Changing a minibinder against a Streptomycetaceae helix-turn-helix protein

The target was a helix-turn-helix domain-containing protein from Streptomycetaceae, or possibly one domain of it.

Target sequence: MPVNRNPTVRQRRLGRMLKDLRNQAGKTLAQAADELQCAESKMSRIEAAQSGVRALDLRVLLDFYGIKDQALHARLQELARHGRERGWWSQYEDTLKSAYADYIALEWDASDLYVVETGLIPGLLQTSAYTEAVIREQRPDKADDFEYVQEQVKVRGQRRQVFARSAPLRLWAILTESSLHHRVGGSHVMREQLDYLAAQAVETNIQVQVLPSAASINSALHGPFGILSFPEPAETDVVYADGLIDTVYYEEPAQVEIFTTLFRRLNSEALAVEESITRIRAAIQEMD

Starting binder, 92 residues: MNFEYFKEKIEKLAKKVKKELEEQAKRVKGKEEALEVIKKDFKRIENLLENPTPNVKWNLLFELKLIEKSPKEVSKELAEEARKIAEELRGS

The predicted pose of the binder on its target:
Amino acid sequence: MPVNRNPTVRQRRLGRMLKDLRNQAGKTLAQAADELQCAESKMSRIEAAQSGVRALDLRVLLDFYGIKDQALHARLQELARHGRERGWWSQYEDTLKSAYADYIALEWDASDLYVVETGLIPGLLQTSAYTEAVIREQRPDKADDFEYVQEQVKVRGQRRQVFARSAPLRLWAILTESSLHHRVGGSHVMREQLDYLAAQAVETNIQVQVLPSAASINSALHGPFGILSFPEPAETDVVYADGLIDTVYYEEPAQVEIFTTLFRRLNSEALAVEESITRIRAAIQEMD
Amino acid sequence: MNFEYFKEKIEKLAKKVKKELEEQAKRVKGKEEALEVIKKDFKRIENLLENPTPNVKWNLLFELKLIEKSPKEVSKELAEEARKIAEELRGS
């Protein structure tokens, strides 16, 4: 089978962090390669996420860079592990697409998620029935395959475990008004979805705001996106945007800053939290 | 949340960060535009503390994150101070 795989976002983040730590320690690639007894080209490939790094080699590098923080050591070791081999999703290795497992691992690692939706309810806030309807619309070729649909609903629903762990994910969602009125699965399914959304919006780790139709057109032009933030200070934020074919990730700080600025603008144009919950409940009434 | 407690801590942090960035701008030619961006960010924090919204905790955590993750622009000590304030705020 082909061995040319694109590195995951987690692998690229490990490489970037290692490069930054090396530079902060004042070490050259040659010095790091000497410490590992490897070629400079291998050290370069490790930092570019084109080659993995063994747990022992990683420890050697971190000691060489003078890193005493054991939490940082543990975090970098965790980043070096393959994302599909961790967490609740590892039990689905045979059925889960590699790219989706990699996203789930990123989401699991995050402490905060800032999401903008422009036509759907955010995945983490979906009911099973709403999710089912979305899957059938996304895969009309599989819509009649009950077992496929139910397995996808089950897997997508298990992502909500990010809210059940000891340090629950903090989710800040901004939804366009059209997200409340797009009746995926029909009025009954949508009413149940909006009831669930309103119930979740009062949880201490979840904030939901509605962007009114009168808000700036610029937000509608940019489409949906999410910003993932992580507990480790050395880890930069990551932005994702679902494209027609695949998920696009923005990892460079300058790229991330563009989306951070956009999120801030959308927050300033969105209804306040209390008004947003009122608007959600008004949409429920309209379904009757 | 004890808003006055966090307001005082964040105002002190903002003052320290602003001073440090102004000193960096003196040492590095051509930093005037970056300094102006940073001044706007801190003005936003000040306005938020003076005119808090019901979701002020979420807005403060968002702005503190930017300080925590700016190692080239903020000393390690001040970024750590921001992180500690954010941890306290999350638990409040």
């Amino acid at each position: 089978m082909p061995v040319n795989r694109n590195p995951t976002v987690r692998q690229r983040r490990l490489g970037r962090m290692l490069k930054d730590l090396r530079n902060q320690a004042g070490k050259t690639l040659a010095q790091a390669a000497d410490e590992l007894q490897c070629a400079e080209s291998k050290m370069s490939r490790i930092e570019a996420a084109q080659s993995g790094v063994r747990a022992l080699d990683l420890r050697v590098l971190l000691d060489f860079y003078g890193i005493k923080d054991q939490a940082l050591h543990a975090r970098l070791q965790e980043l070096a592990r393959h994302g599909r081999e961790r967490g609740w999703w590892s039990q689905y290795e045979d059925t889960l697409k590699s790219a989706y497992a990699d996203y789930i691992a990123l989401e699991w690692d995050a402490s905060d998620l800032y999401v903008v939706e422009t036509g759907l309810i955010p995945g983490l806030l979906q009911t099973s029935a709403y999710t089912e309807a979305v899957i059938r619309e996304q895969r009309p070729d599989k819509a009649d395959d009950f077992e496929y649909v139910q397995e996808q609903v089950k897997v997508r629903g298990q992502r909500r475990q990010v809210f059940a762990r000891s340090a629950p994910l903090r989710l800040w969602a901004i939804l366009t008004e059209s997200s409340l009125h797009h009746r995926v699965g029909g009025s009954h399914v949508m009413r149940e979805q909006l009831d669930y959304l309103a119930a979740q919006a009062v949880e201490t780790n979840i904030q939901v705001q509605v962007l009114p139709s009168a808000a700036s057109i610029n937000s509608a032009l940019h489409g949906p996106f999410g910003i993932l933030s992580f507990p480790e200070p050395a880890e930069t934020d990551v932005v994702y945007a679902d494209g027609l074919i695949d998920t696009v990730y923005y990892e460079e700080p300058a790229q991330v800053e563009i989306f951070t600025t956009l999120f801030r603008r959308l927050n300033s144009e969105a209804l306040a939290v209390e008004e947003s919950i009122t608007r959600i409940r008004a949409a429920i009434q309209e379904m009757d | 949340m004890n808003f006055e407690y966090f307001k005082e801590k964040i105002e002190k942090l903002a003052k320290k960060v602003k001073k440090e960035l102004e000193e960096q701008a003196k040492r590095v030619k051509g930093k005037e535009e970056a300094l102006e961006v940073i001044k706007k960010d801190f003005k936003r924090i000040e306005n938020l503390l003076e005119n808090p919204t019901p979701n002020v905790k979420w807005n403060l955590l968002f702005e503190l994150k930017l300080i925590e993750k700016s190692p080239k622009e903020v000393s390690k000590e001040l970024a750590e101070e921001a992180r500690k304030i954010a941890e306290e705020l999350r638990g409040s």

The site included the target's strand residues Y114, R170, W172 and Q207, a helix carrying T260, F263, R264 and N267, and a loop from F230 to D237. The binder faced it mainly with its third helix. All structures and effects reported here came from computer prediction, and none was measured. Each variant was compared with the parent sequence, meaning the best design up to that point.

1. The first variant combined F62W, L66D and R90F. The binder's F62 had packed against the target's Y114, W172, T260 and F263, L66 had grazed T260 and R264, and R90 had rested on the like-charged R170. Predicted binding after these changes was weaker, so the starting design remained the parent sequence. W62 kept the old partners and reached the target's R264, D66 formed a salt bridge with R264, and F90 packed on R170 and N205. These contacts looked favorable, but the pose shifted and the binder's R44 came off R264. The larger ring may have fitted less well, though no change was isolated.

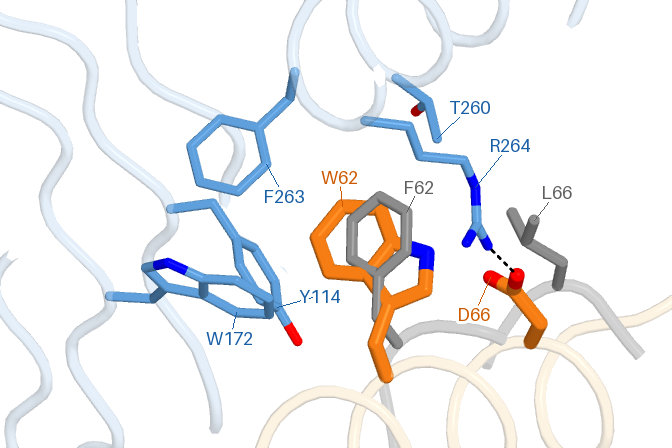
F62W and L66D near the target's Y114, W172, F263 and R264, with old side chains gray, new ones orange and target residues blue. Throughout, dashed lines are the polar contacts of just the one model drawn; only those that persist from model to model count as bonds in the text.

2. N59E and K65R came next. The binder's N59 had hydrogen-bonded to the target's N267, while K65 had packed on Y114 and paired with D237. The modelled interaction gained strength, and both changes were carried forward. E59 and R65 kept the same partners. Elsewhere, the binder's N55 gained a hydrogen bond to the target's N267, and its K69 settled against P233. The longer side chains may have seated the helix better, but their contributions could not be separated.

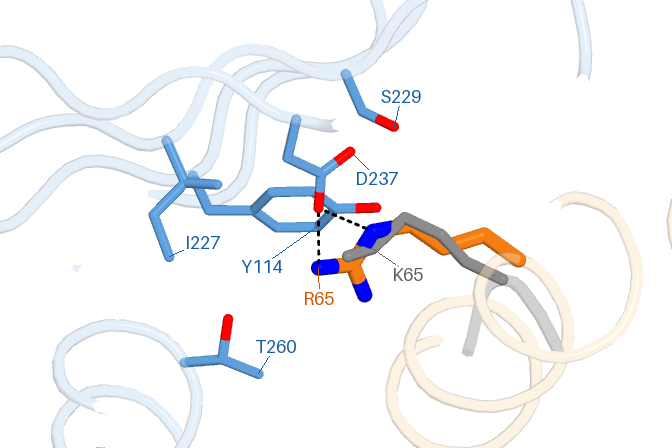
K65R beside the target's Y114, S229 and D237.

3. This variant paired W58Q with E68I. The binder's W58 had lain across the target's L171, W172 and N205 to Q207, hydrogen-bonding to Q207, whereas E68 had only brushed P233. Carrying these changes, the binder was predicted to bind far worse, and both were dropped. Q58 kept the hydrogen bond but packed only on the target's W172 and Q207, and I68 remained marginal. Trading a nonpolar surface for a polar amide was a plausible cause, although E68I may have contributed.

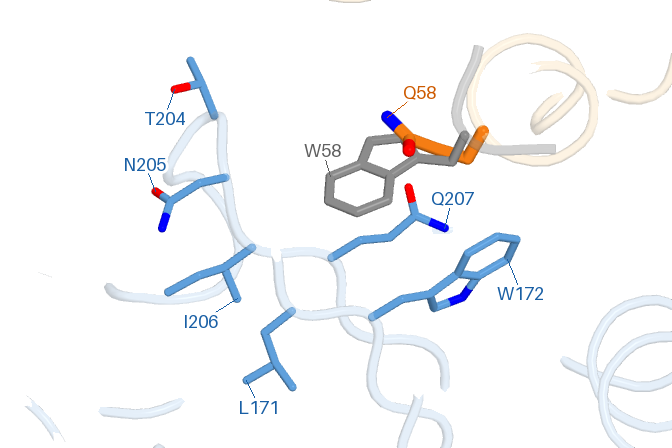
W58Q among the target's L171, W172, N205, I206 and Q207.

4. E73A shortened a third-helix residue that had made no stable contact with the target. The resulting binder was a comparable predicted hit, and the parent sequence was retained. A73 made no stable contact either, which probably explained the indifference.

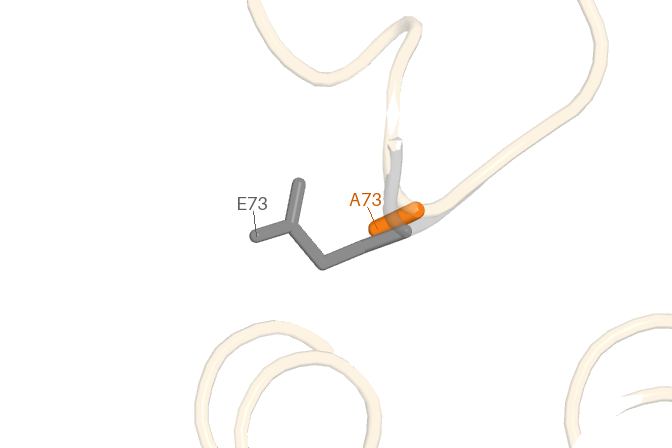
E73A, with no target residue near enough to be drawn.

5. V37K altered a second-helix residue that had no lasting contact with the target. Computed binding after V37K was stronger, and the change joined the parent sequence. K37 just reached the target's E257. Attraction between opposite charges might have helped, but so faint a contact did not fully explain the gain.

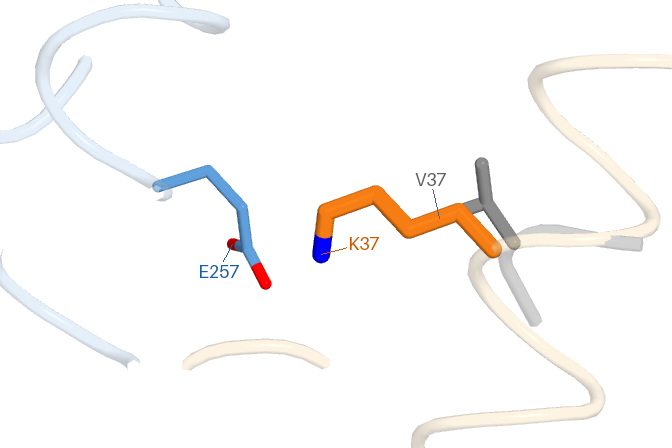
V37K and the target's E257.

6. W58Y was combined with L66Y. The binder's W58 had covered the target patch around W172 and Q207, and L66 had lightly touched D237 and R264. The predicted interaction lost a great deal of strength, so the variant was set aside. Y58 packed on the target's W172, A272 and V273 and made a backbone hydrogen bond to N267, while Y66 only skimmed D237 and T260. The binder's E59 lost its bond to N267, and its K69 exchanged contacts with the target's E232 and P233 for a salt bridge to D237. Either tyrosine could have prompted this rearrangement.

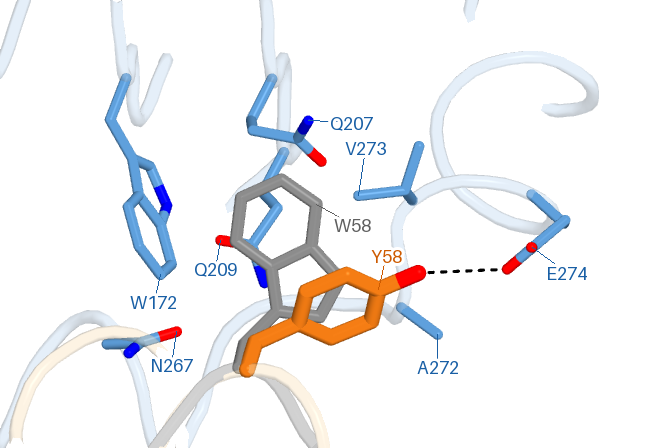
W58Y near the target's W172, N267, A272 and V273, with the old binder laid onto the new pose.

7. Here W58Y was accompanied by K29S and P71V. The binder's W58 had occupied the same target patch, while K29, in a loop, and P71, in the third helix, had made no persistent target contact. With these changes the binder was expected to bind better, and all three were carried forward. The pose shifted. Y58 packed on the target's Q207, Q209, A272 and V273, made a backbone hydrogen bond to N267, and bonded to the backbone of V273. The binder's N55 now bonded to the target backbone at N267 and A270, and E59 moved onto S268. S29 and V71 stayed out of contact, although removing a proline can regularize a helix. Since W58Y also appeared in variant 6, its effect seemed to depend on the accompanying changes.

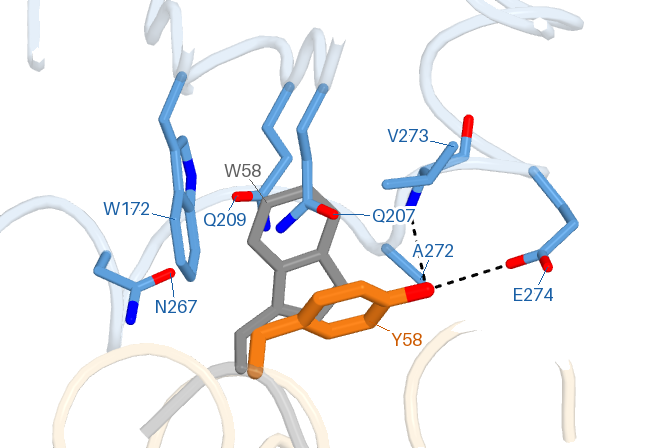
W58Y near the target's Q207, Q209, A272 and V273, with the old binder laid onto the new pose.

8. N55S was tried with F62W. The binder's N55 had hydrogen-bonded to the target backbone at N267, S268 and A270, and F62 had packed among Y114, W172, T260, F263 and R264. This binder was a far weaker predicted hit, and the parent sequence stood. S55 merely rested on the target's S268, while W62 kept the same neighbors. Serine was probably too short to replace asparagine's bonds, but tryptophan, also present in variant 1, may have shared the responsibility.

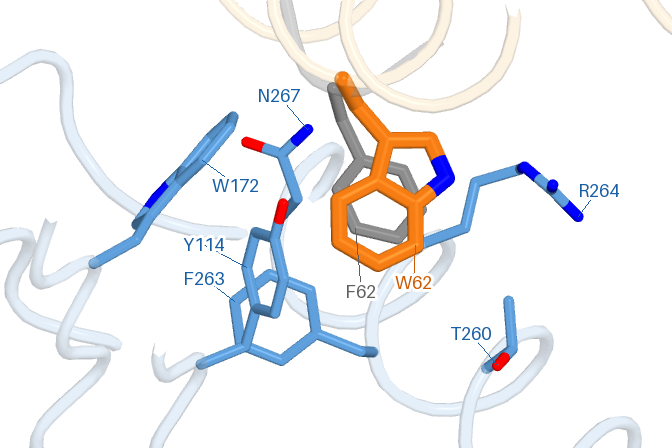
F62W among the target's Y114, W172, T260, F263 and R264.

9. The next changes were Y58V and E73I. The binder's Y58 had spanned the target's Q207, Q209, N267, A272 and V273, and E73 had come to rest on P233. Predicted binding afterwards was about the same, and neither change was kept. V58 packed on the target's W172 and N267, and I73 stayed on P233. The binder's E59 gained a hydrogen bond to S268, while its E63 and R65 packed on R264 and Y114. These gains may have offset the lost ring, suggesting that position 58 need not be aromatic.

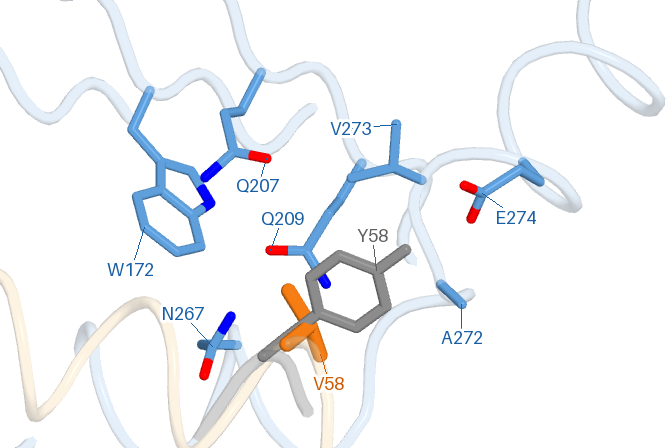
Y58V near the target's W172, Q207, N267 and V273.

10. F62T was made alone, replacing the ring that had sat among the target's Y114, W172, T260, F263 and R264. The computed interaction weakened sharply, and the change was discarded. T62 still touched the target's W172 and F263 and hydrogen-bonded to N267, but no longer reached Y114, T260 or R264. The binder's Y58 also lost its hydrogen bonds. A small polar side chain apparently could not fill this aromatic-lined pocket or steady the neighboring contacts.

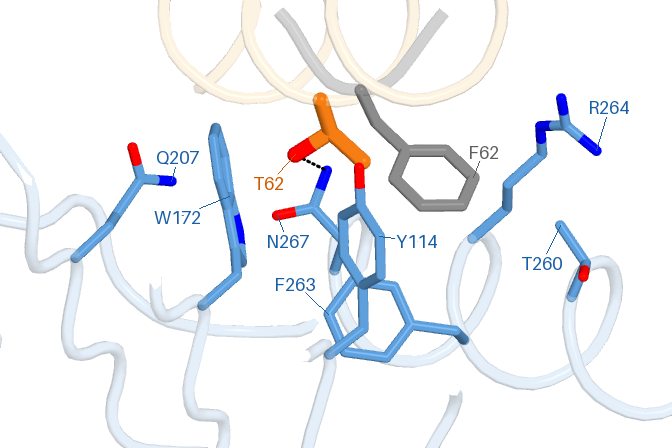
F62T amid the target's Y114, W172, F263 and N267.

11. E59D was paired with L61Q. The binder's E59 had leaned on the target's S268, and L61 on W172. Carrying both, the binder was predicted to bind much like the parent sequence, which stayed in place. D59 and Q61 kept that packing and added hydrogen bonds to the target's S268 and Q207, respectively. Such bonds often replace bonds to water, which may be why they brought no clear gain.

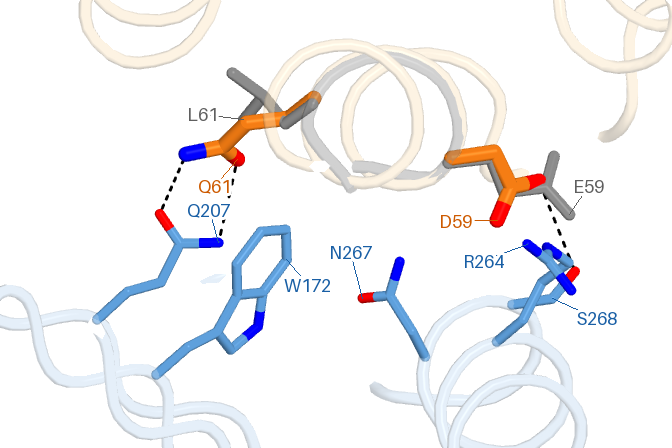
E59D and L61Q beside the target's W172, Q207 and S268.

12. E59D was then combined with E73D, shortening binder glutamates that had touched the target's S268 and P233, respectively. The result was a comparable hit in the prediction and was not adopted. D59 again bonded to S268, and D73 still packed on P233. Preserving both charge and partners probably left little to distinguish the designs.

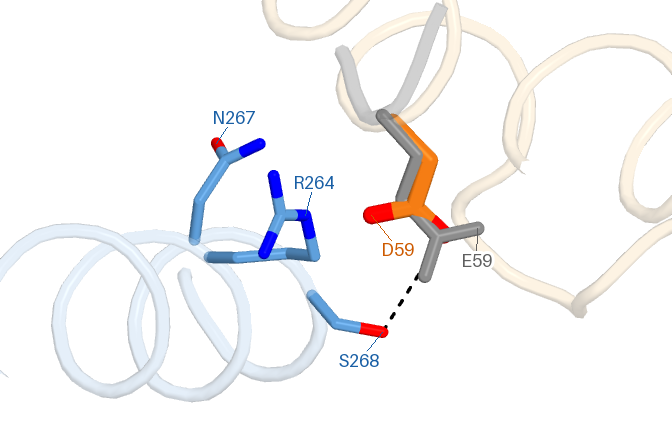
E59D near the target's R264, N267 and S268.

13. S29K and R65K restored two original lysines. The binder's S29 had stayed clear of the target, while R65 had paired with the target's D112 and packed on W172 and the like-charged R170. Modelled binding after these reversions was essentially unchanged, so the parent sequence was kept. K29 made no stable contact. K65 retained the salt bridge, remained near R170, and packed on the target's Y114 and W172. Either long, positive side chain seemed adequate in this pose.

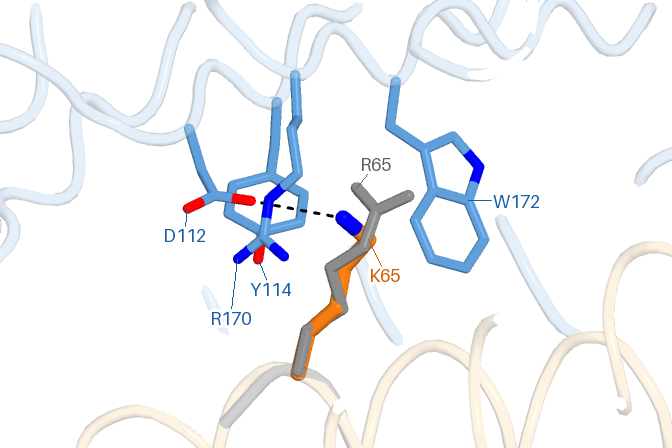
R65K among the target's D112, Y114, R170 and W172.

14. E59D was joined by K76Q. The binder's E59 had packed on the target's S268, and K76, in the fourth helix, had formed a salt bridge with the target's D69. The predicted interaction kept roughly its strength, and the variant was not taken forward. D59 bonded to S268, while Q76 lost contact with the target. The salt bridge had also vanished without evident cost in variants 9 and 11, so it probably contributed little.

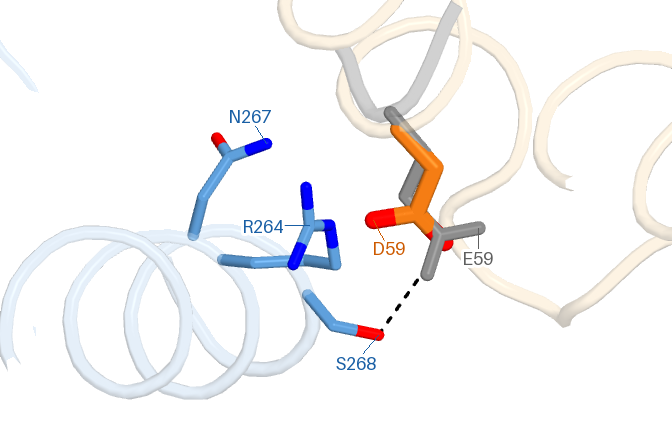
E59D alongside the target's N267 and S268.

The best design overall was variant 7, which differed from the start by K29S, V37K, W58Y, N59E, K65R and P71V. It was predicted to bind far better than the starting binder, with a confidently modelled interface.

Final sequence: MNFEYFKEKIEKLAKKVKKELEEQAKRVSGKEEALEKIKKDFKRIENLLENPTPNVKYELLFELRLIEKSVKEVSKELAEEARKIAEELRGS

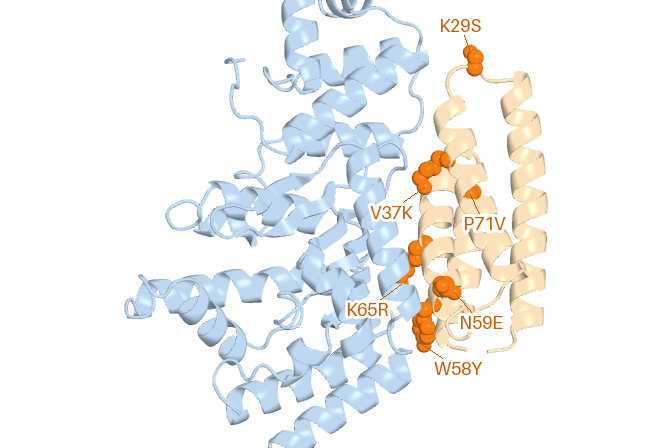
The final complex, with the target pale blue, the binder pale orange and side chains that differ from the start shown as orange spheres.

For this target, the predictions favored phenylalanine at binder position 62, in the pocket formed by the target's Y114, W172 and F263. They also favored asparagine at 55 to bond with the target backbone, and a largely nonpolar side chain at 58, where tyrosine and valine both served in the final background. Position 65 suited arginine or lysine facing the target's D112, and lysine was preferred to valine at 37. The binder's E63, E68, K69 and R90 made further polar contacts, to the target's R264, R170, D237 and Q207 respectively, but their individual worth was not established. Binder positions 59, 61, 73 and 76 tolerated the substitutions tried. The clearest thing to avoid was threonine at 62. Tryptophan at 62, serine at 55, glutamine at 58, and aspartate or tyrosine at 66 also warranted caution, though each appeared only alongside other changes in variants with weaker predicted binding.